# Nanobody design against a RloB family protein from Roseofilum

Target sequence: MARKGKSENNLKRKKGDRKPKDYFLIVVEGKTEDQYFQSLKEELQLVTTKIEVVAASGGKSGDARKVVQEGKRLQEKEKPDRLYCVFDGDRLEFDEACKMTKDDEPIFSIPCFDLWFLLHFEYTSSPLTSEQVCDKVDRIFKKQEILKPNESYEKEKGRDYYTCLRTEQERAIKGAKRLMKEQEENDSNNPLTRVHLLVEELKKVNRR

Starting nanobody, numbered sequentially rather than by an antibody scheme: EVQLVESGGGLVQAGGSLRLSCVASGIILSLYTMAWYRQPPGNERDWVATIVAGLTFYADSVKGRFTVSRDNAKNTLYLQMNSLEPEDTATYYCWDNWNRIWGQGTLVTVSS

Backbone model:
Amino acid sequence: MARKGKSENNLKRKKGDRKPKDYFLIVVEGKTEDQYFQSLKEELQLVTTKIEVVAASGGKSGDARKVVQEGKRLQEKEKPDRLYCVFDGDRLEFDEACKMTKDDEPIFSIPCFDLWFLLHFEYTSSPLTSEQVCDKVDRIFKKQEILKPNESYEKEKGRDYYTCLRTEQERAIKGAKRLMKEQEENDSNNPLTRVHLLVEELKKVNRR
Amino acid sequence: EVQLVESGGGLVQAGGSLRLSCVASGIILSLYTMAWYRQPPGNERDWVATIVAGLTFYADSVKGRFTVSRDNAKNTLYLQMNSLEPEDTATYYCWDNWNRIWGQGTLVTVSS
Repeated sequence: MARKGKSENNLKRKKGDRKPKDYFLIVVEGKTEDQYFQSLKEELQLVTTKIEVVAASGGKSGDARKVVQEGKRLQEKEKPDRLYCVFDGDRLEFDEACKMTKDDEPIFSIPCFDLWFLLHFEYTSSPLTSEQVCDKVDRIFKKQEILKPNESYEKEKGRDYYTCLRTEQERAIKGAKRLMKEQEENDSNNPLTRVHLLVEELKKVNRR
Repeated sequence: EVQLVESGGGLVQAGGSLRLSCVASGIILSLYTMAWYRQPPGNERDWVATIVAGLTFYADSVKGRFTVSRDNAKNTLYLQMNSLEPEDTATYYCWDNWNRIWGQGTLVTVSS
């Protein structure tokens, strides 16, 4: 009866149900993504989901390959059912990082993950820099009273925004799907996020 | 249930062109990562090309000669193969990366 699956005490399986555990490994670049997915994991009670942070060395810019390299290293060691590598499109070696994911889905956001937060309240399809995305998030979070007028989003990255955003999550999902379709039709990749695919996948996973 | 059906393979002379098609059912192709792989006779499957959210990536051996694209209205993935060489002889497979589903394959034979 006892199985490997140490984070999943007393796993139960119905006769005829699928055999594999839904062990998801999510590797992220920074505190913003980490806090968001940790809070999502907690709300959905996803005991077999693990979020790992790969700290950027010393600055805002990082090498996107490092996220995928760490993901592949942990994948080989821990044998998850799925690996998701979350990284920004404004990072060095973004294209190579996408190639390195191979059979796993890259969960990127162009220019940056903060676009996912923006899509909870505002649809946009015009090209943006990461600074412009963060400026828009700052403005909208103040309008929504998520941030106080004297706070700044840049100084408050890594705060738990999941709960404040939860009621608008379906809007963000629909907006990201719409954006993905429009950008493919326009042969463009800015802005673009694939975070909705991961959010939807996590919402489908049975808690065990 | 997701199904992928390849077509367009055949016999072609070196330097020729072919276009392969992969028709999908049960998914909306434009949302997901899709790829082409090929399996030369007696060898393992090799990655050829990937399309993800409008981004395209190619194996070095086909870059500049092959082009991956989608037609959303037909829910179809394409591989345009130009300047074919005998080394391109293989069974070509469509791959749905998200659902991890293979098509049955279509044979391409390039004669010298």

All structures and outcomes here are computed, with each design judged by how a prediction model scores its interface, and none is checked by experiment.

## CDR3 position 97 and the CDR2 loop

Design 1 makes Asn97Asp in CDR3 and is expected to reduce affinity greatly relative to the starting nanobody, the initial baseline. Binder Asn97 rests against target Asp103, in an acidic loop that continues through Asp104 and Glu105. The mutant has no reliable pose, but aspartate is nearly the same shape as asparagine, so charge repulsion is a reasonable inference.

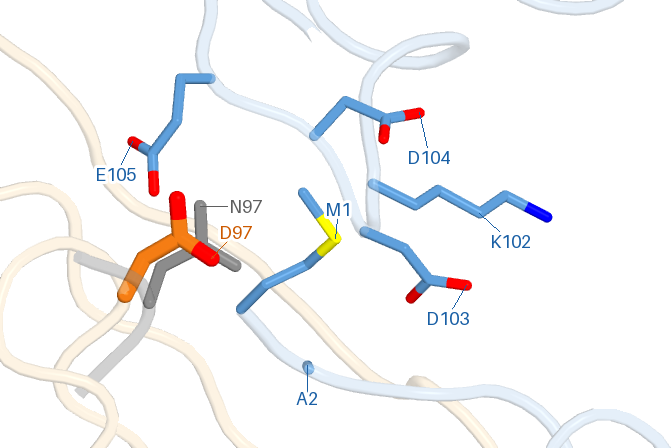
Asn97Asp beside target Asp103, Asp104 and Glu105, with the old side chain gray, the new one orange and target residues blue. In every panel, a dashed line is a polar contact in that particular model; a bond that most other predictions lack is treated as absent in the text.

Design 2 pairs Ala53Met with Phe57Gln in CDR2 and is far inferior by the score. In the baseline, binder Ala53 touches target Leu192, while binder Phe57 lies along a target helix at Asp95, Cys98 and Lys99. The model cannot place the mutant confidently. Either the added bulk at 53 or the loss of the flat ring at 57 could be responsible.

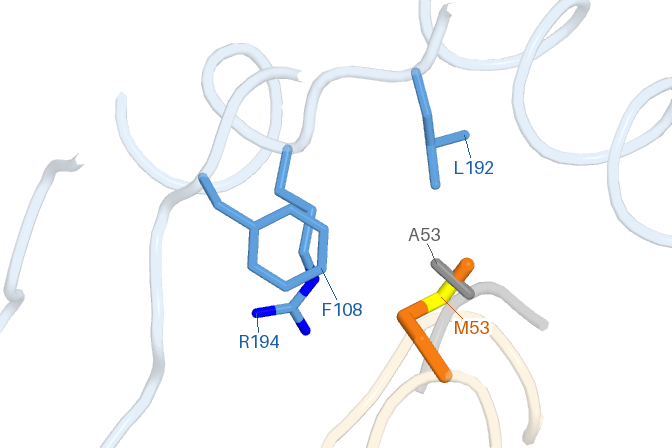
Ala53Met with target Phe108, Leu192 and Arg194.

Design 3, Leu55Phe with Asn97Asp, is expected to reduce affinity. Binder Leu55 normally sits among target Phe94, Phe108 and Asn189, a largely hydrophobic site. The drop is smaller than with Asn97Asp alone, so the larger ring may offset some of the cost, but the pose is too uncertain to show how.

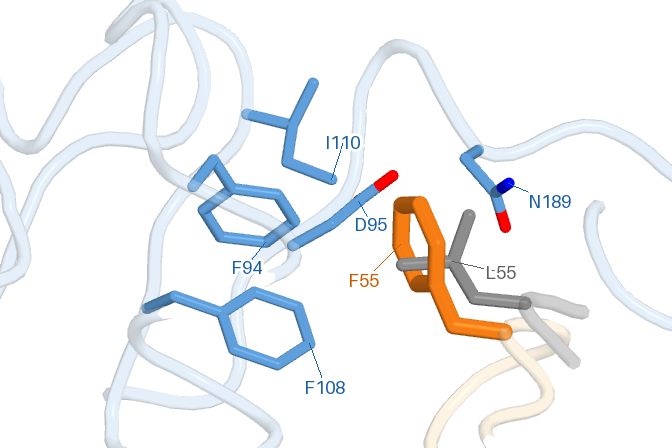
Leu55Phe with target Phe94, Phe108 and Asn189.

Design 4 combines Phe57Asn and Asn97Asp, and by the score it is far inferior. It removes the ring from the target helix and again introduces an acid at the position facing target Asp103. No dependable pose emerges, and since Asn97Asp is very costly alone, the share of Phe57Asn is unknown.

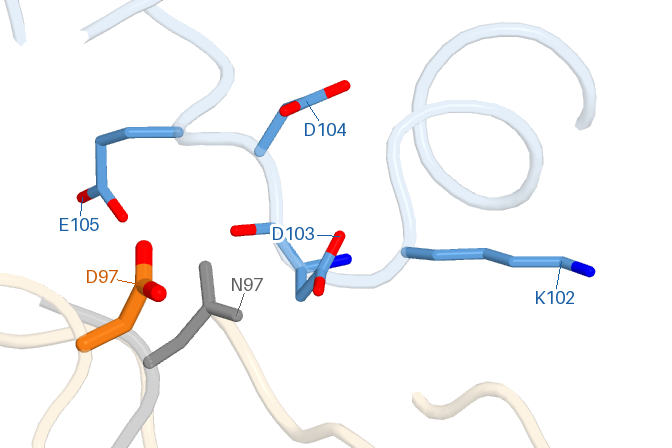
Asn97Asp with the target loop from Lys102 to Glu105.

Design 5 carries Val52Tyr, Ala53Tyr and Phe57Lys, and a large reduction in affinity is expected. Binder Val52 fits against target Phe108 and Arg194, and its neighbor Ala53 against target Leu192. Two tyrosines may overfill this space, while lysine at 57 would face target Lys99. Without a trustworthy pose, both ideas are conjecture. The starting nanobody remains the baseline.

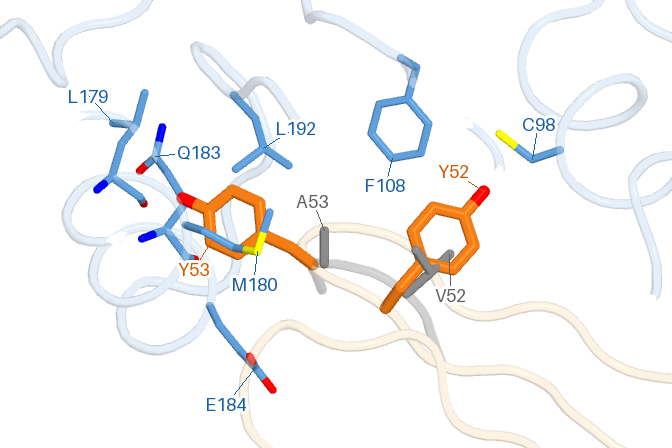
Val52Tyr and Ala53Tyr, laid onto the earlier design's pose, with target Phe108, Met180, Glu184 and Leu192.

Design 6 makes Val52Ile, which is expected to enhance affinity. Isoleucine keeps valine's branched, nonpolar character and its contacts with target Phe108 and Arg194, although binder Ala53 loosens from target Leu192. The extra carbon probably fills the same site more completely. Ile52 enters the baseline.

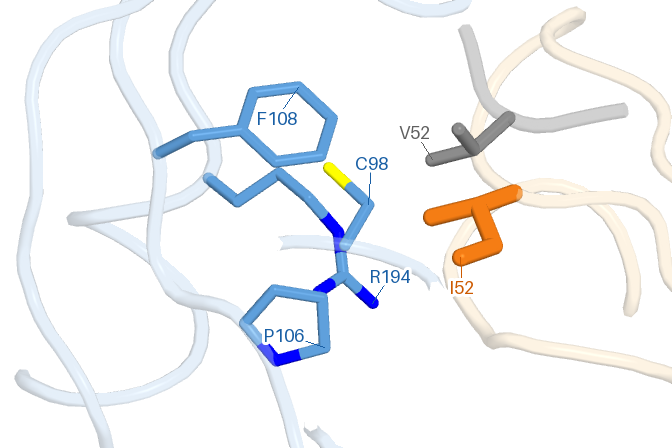
Val52Ile with target Pro106, Phe108 and Arg194.

## CDR1 and the flanks of CDR3

Design 7 joins Leu31Glu in CDR1 to Trp95Met in CDR3 and is superior by the score. Binder Leu31 lies against target Met180 and Leu197, whereas glutamate only grazes them and target Lys177. Binder position 95 has no consistent target contact before or after. The pose shifts, giving framework Asp60 a salt bridge to target Lys99, which binder Phe57 no longer touches. That ion pair may outweigh the lost packing, but neither mutation can be credited separately. Both carry forward.

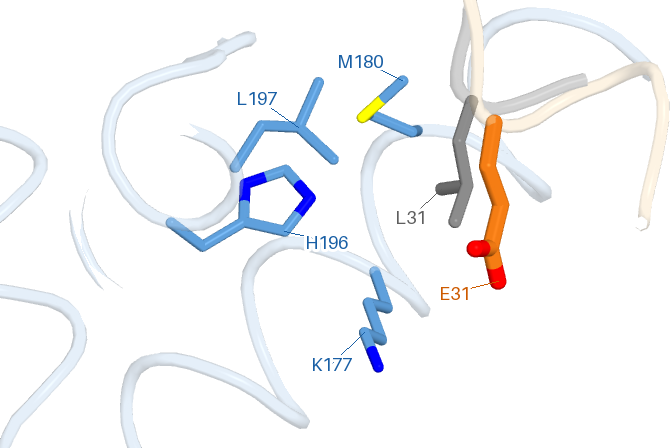
Leu31Glu with target Lys177, Met180 and Leu197.

Design 8 introduces Phe57His, Arg100Gln and Ile101Tyr, a set expected to reduce affinity sharply. Despite their like charges, binder Arg100 leans on target Arg82; it also forms a salt bridge with target Asp104 and a hydrogen bond to the backbone of target Asp81. In the shifted pose, binder Gln100 loses both bonds and, like Tyr101, makes only glancing contact. Binder His57 meets target Cys98 and Lys99 instead of Asp95 and Cys98. The lost arginine bonds and the smaller, more polar ring may both contribute, and the baseline stands.

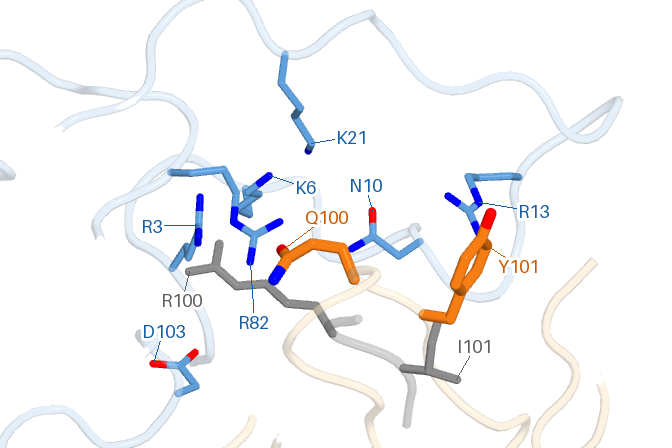
Arg100Gln and Ile101Tyr with target Arg3, Arg13 and Arg82.

## Around target Asp187 and the Asp103 loop

Design 9, Gly54Arg in CDR2, is superior by the score. Glycine has no lasting contact with the target, whereas arginine lies against target Glu184 and Asp187 and forms salt bridges with both. A long, positive side chain appears well suited to this acidic patch. Arg54 joins the baseline.

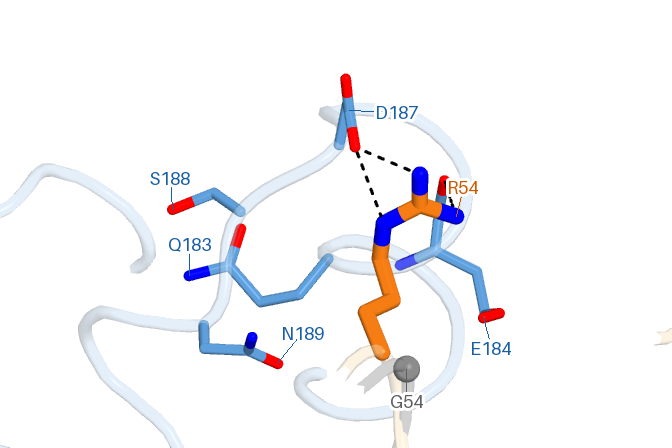
Gly54Arg with target Glu184 and Asp187.

Design 10 makes Thr33Lys, Arg54Tyr and Asn97His, leaving expected affinity about unchanged. The pose moves and contacts are exchanged. Binder Thr33 hydrogen-bonds to target Glu105 and Arg194, while lysine reaches target Thr101 and the backbone of Lys102 and Asp104. Binder Tyr54 trades the salt bridges for packing against target Ile110 and Asn189. Binder His97 still touches target Asp103 but lacks the bonds that asparagine now makes to target Glu105 and the Asp104 backbone. Binder Leu55 leaves its site for target Cys98. Gains and losses seem to cancel, and the mutations are not kept.

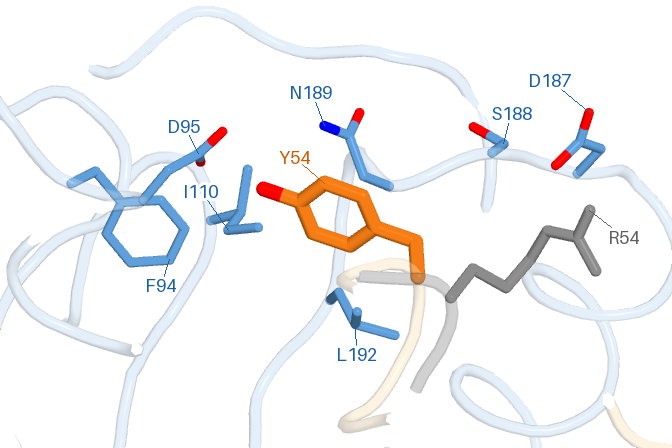
Arg54Tyr with target Ile110, Asp187 and Asn189.

With Ala53Gly, Tyr58Leu and Asn97His, design 11 is far inferior by the score. Glycine gives up alanine's faint contacts with target Asn189 and Leu192, and binder position 58 loses its backbone hydrogen bond to target Lys99. Histidine swaps asparagine's bonds for one to the backbone of target Lys102. Elsewhere, binder Tyr37 gains a hydrogen bond to target Asp103, but binder Arg54 loses its salt bridge to target Glu184. A looser CDR2 is one possible cause, though no mutation is isolated. The baseline is unchanged.

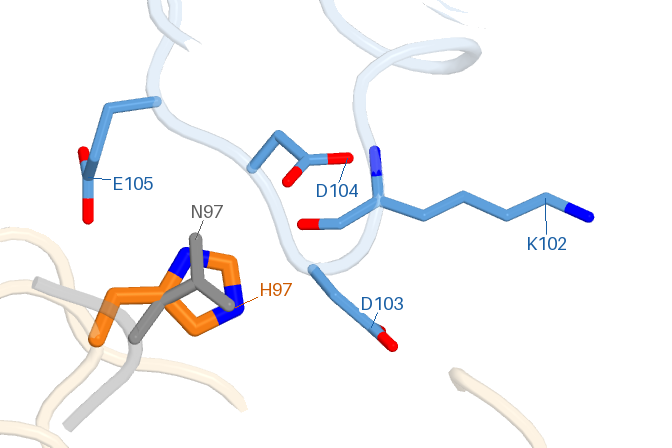
Asn97His with target Lys102, Asp103, Asp104 and Glu105.

Design 12 brings together Tyr58Asn, Asn97Leu and Trp98Thr, and is expected to enhance affinity. Binder Trp98 spreads over a broad target surface including Tyr84, Ile107, Leu197 and Glu201. The much smaller threonine keeps contact with target Glu105 and Leu197 and hydrogen-bonds to the former. Binder Leu97 lies against target Asp103 and Glu105 without asparagine's hydrogen bonds, and binder Asn58 merely brushes target Lys99.

Around them, binder Tyr32 and Thr33 settle against target Leu197 and Glu105 respectively, and binder Tyr37 hydrogen-bonds to target Asp103. Binder Arg54 and Arg100 lose their respective salt bridges to target Glu184 and Asp104. Removing the bulky tryptophan may let neighboring residues seat more closely, but the gain belongs to the set. All three mutations pass into the baseline.

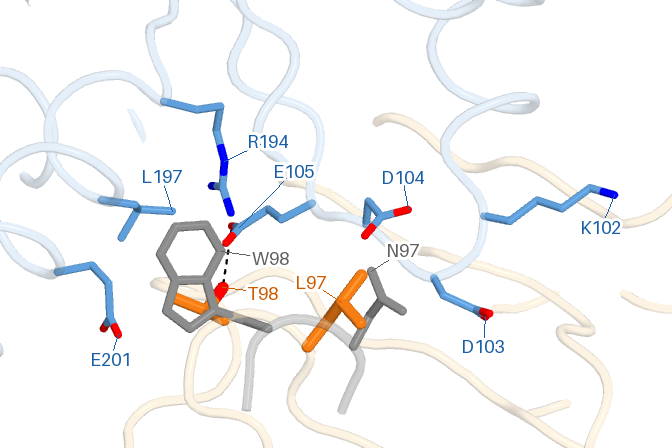
Trp98Thr and Asn97Leu with target Asp103, Glu105 and Leu197.

## Side chains across the three CDRs

Design 13, Ala53Val, is level with the baseline by the score. Alanine only skims target Glu184 and Leu192, while valine presses against both and against target Met180. However, binder Leu55 loses contact with target Phe94, so packing gained in one part of CDR2 may be paid for in another. Alanine stays.

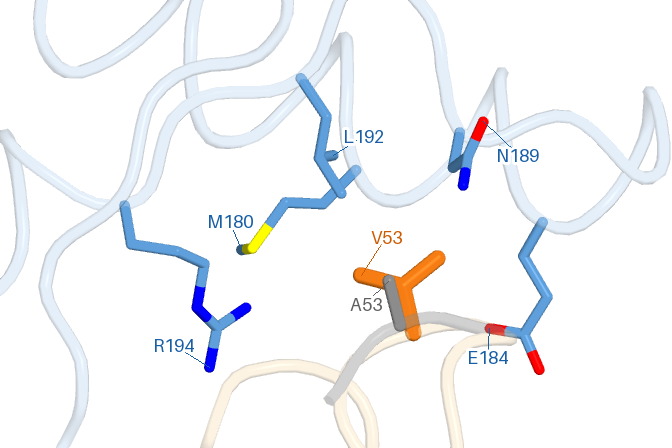
Ala53Val with target Met180, Glu184 and Leu192.

Design 14 makes Arg54Asp, and reduced affinity is expected. Arginine lies along target Glu184 and Asp187 and pairs with the latter's charge. Aspartate loses those contacts and puts a negative charge near target Asp187, which supports an electrostatic reading of this site. Arginine is retained.

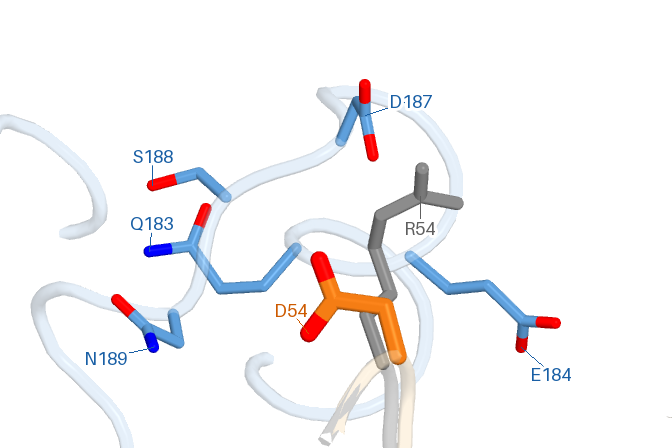
Arg54Asp with target Glu184 and Asp187.

Design 15 combines Tyr32Ile, Leu55Val and Phe57Leu and is far inferior by the score. Binder Ile32 no longer rests on target Leu197, binder Val55 falls short of target Phe94 and Phe108, and binder Leu57 keeps target Cys98 and Lys99 but loses Asp95. Binder Thr33 also stops packing against target Glu105. All three replacements are hydrophobic but smaller, suggesting that reach and shape matter at one or more of these sites. None is adopted.

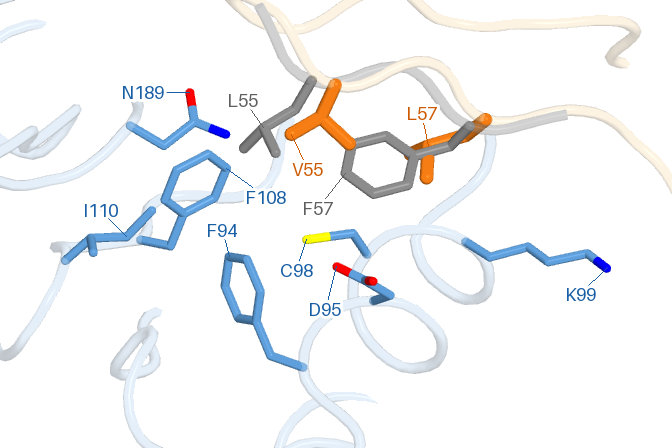
Phe57Leu and Leu55Val with target Phe94, Asp95, Cys98 and Phe108.

Design 16, Leu97Tyr, is expected to reduce affinity greatly. Tyrosine keeps leucine's contacts with target Asp103 and Glu105, adds target Asp104, and hydrogen-bonds to the backbone of target Lys102. Binder Thr98, meanwhile, loses its packing against target Glu105. The ring may displace its neighbor, but the contacts do not account for so large a drop. Leucine stays.

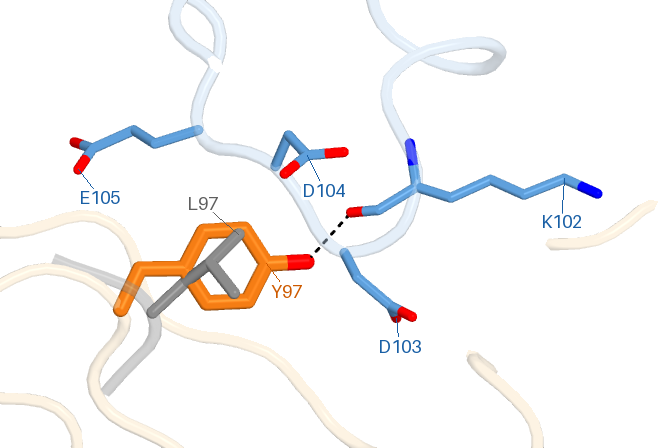
Leu97Tyr with target Lys102, Asp103, Asp104 and Glu105.

## The whole interface

The best overall is design 12, which carries Leu31Glu, Val52Ile, Gly54Arg, Tyr58Asn, Trp95Met, Asn97Leu and Trp98Thr. It is far superior to the starting nanobody by the score, and its interface is predicted with confidence.

Final sequence: EVQLVESGGGLVQAGGSLRLSCVASGIILSEYTMAWYRQPPGNERDWVATIIARLTFNADSVKGRFTVSRDNAKNTLYLQMNSLEPEDTATYYCMDLTNRIWGQGTLVTVSS

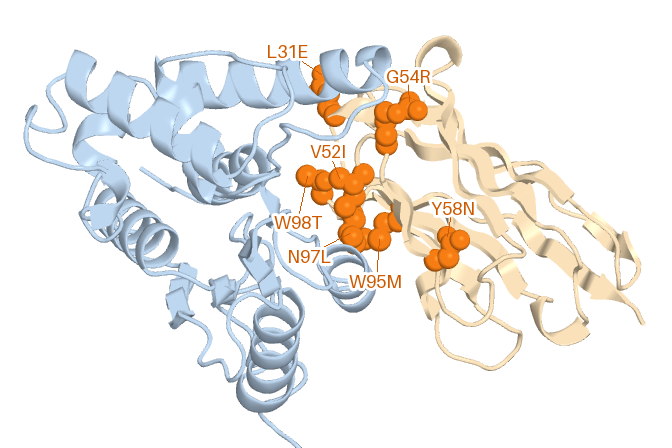
The final complex, with the target pale blue, the binder pale orange and side chains that differ from the start as orange spheres.

The predictions favor a CDR2 with well-fitted hydrophobic side chains: isoleucine at 52 against target Pro106, Phe108 and Arg194, leucine at 55 reaching target Phe94 and Phe108, and phenylalanine at 57 along target Asp95, Cys98 and Lys99. Every design replacing binder Phe57 is far inferior, though each also carries other mutations. Binder position 53 accepts alanine or valine, and at 54 arginine, facing target Glu184 and Asp187, is preferred to glycine or aspartate.

At the target's Asp103 loop, the predictions favor modestly sized, uncharged residues at binder positions 97 and 98, although leucine and threonine are supported only as part of a set. Binder Thr33 and Tyr37 add hydrogen bonds to this loop, while binder Tyr32 covers target Leu197. The framework contributes too, with Trp47 against target Lys99 and Lys102, Asp60 paired with target Lys99, and Arg70 with target Glu184.

The predictions disfavor aspartate at binder position 54 or 97, where it faces target acids, and tyrosine at 97 despite its added contacts. On the weaker evidence of combined mutations, they also disfavor bulky rings at 52 and 53 and smaller side chains at 32, 55 and 57.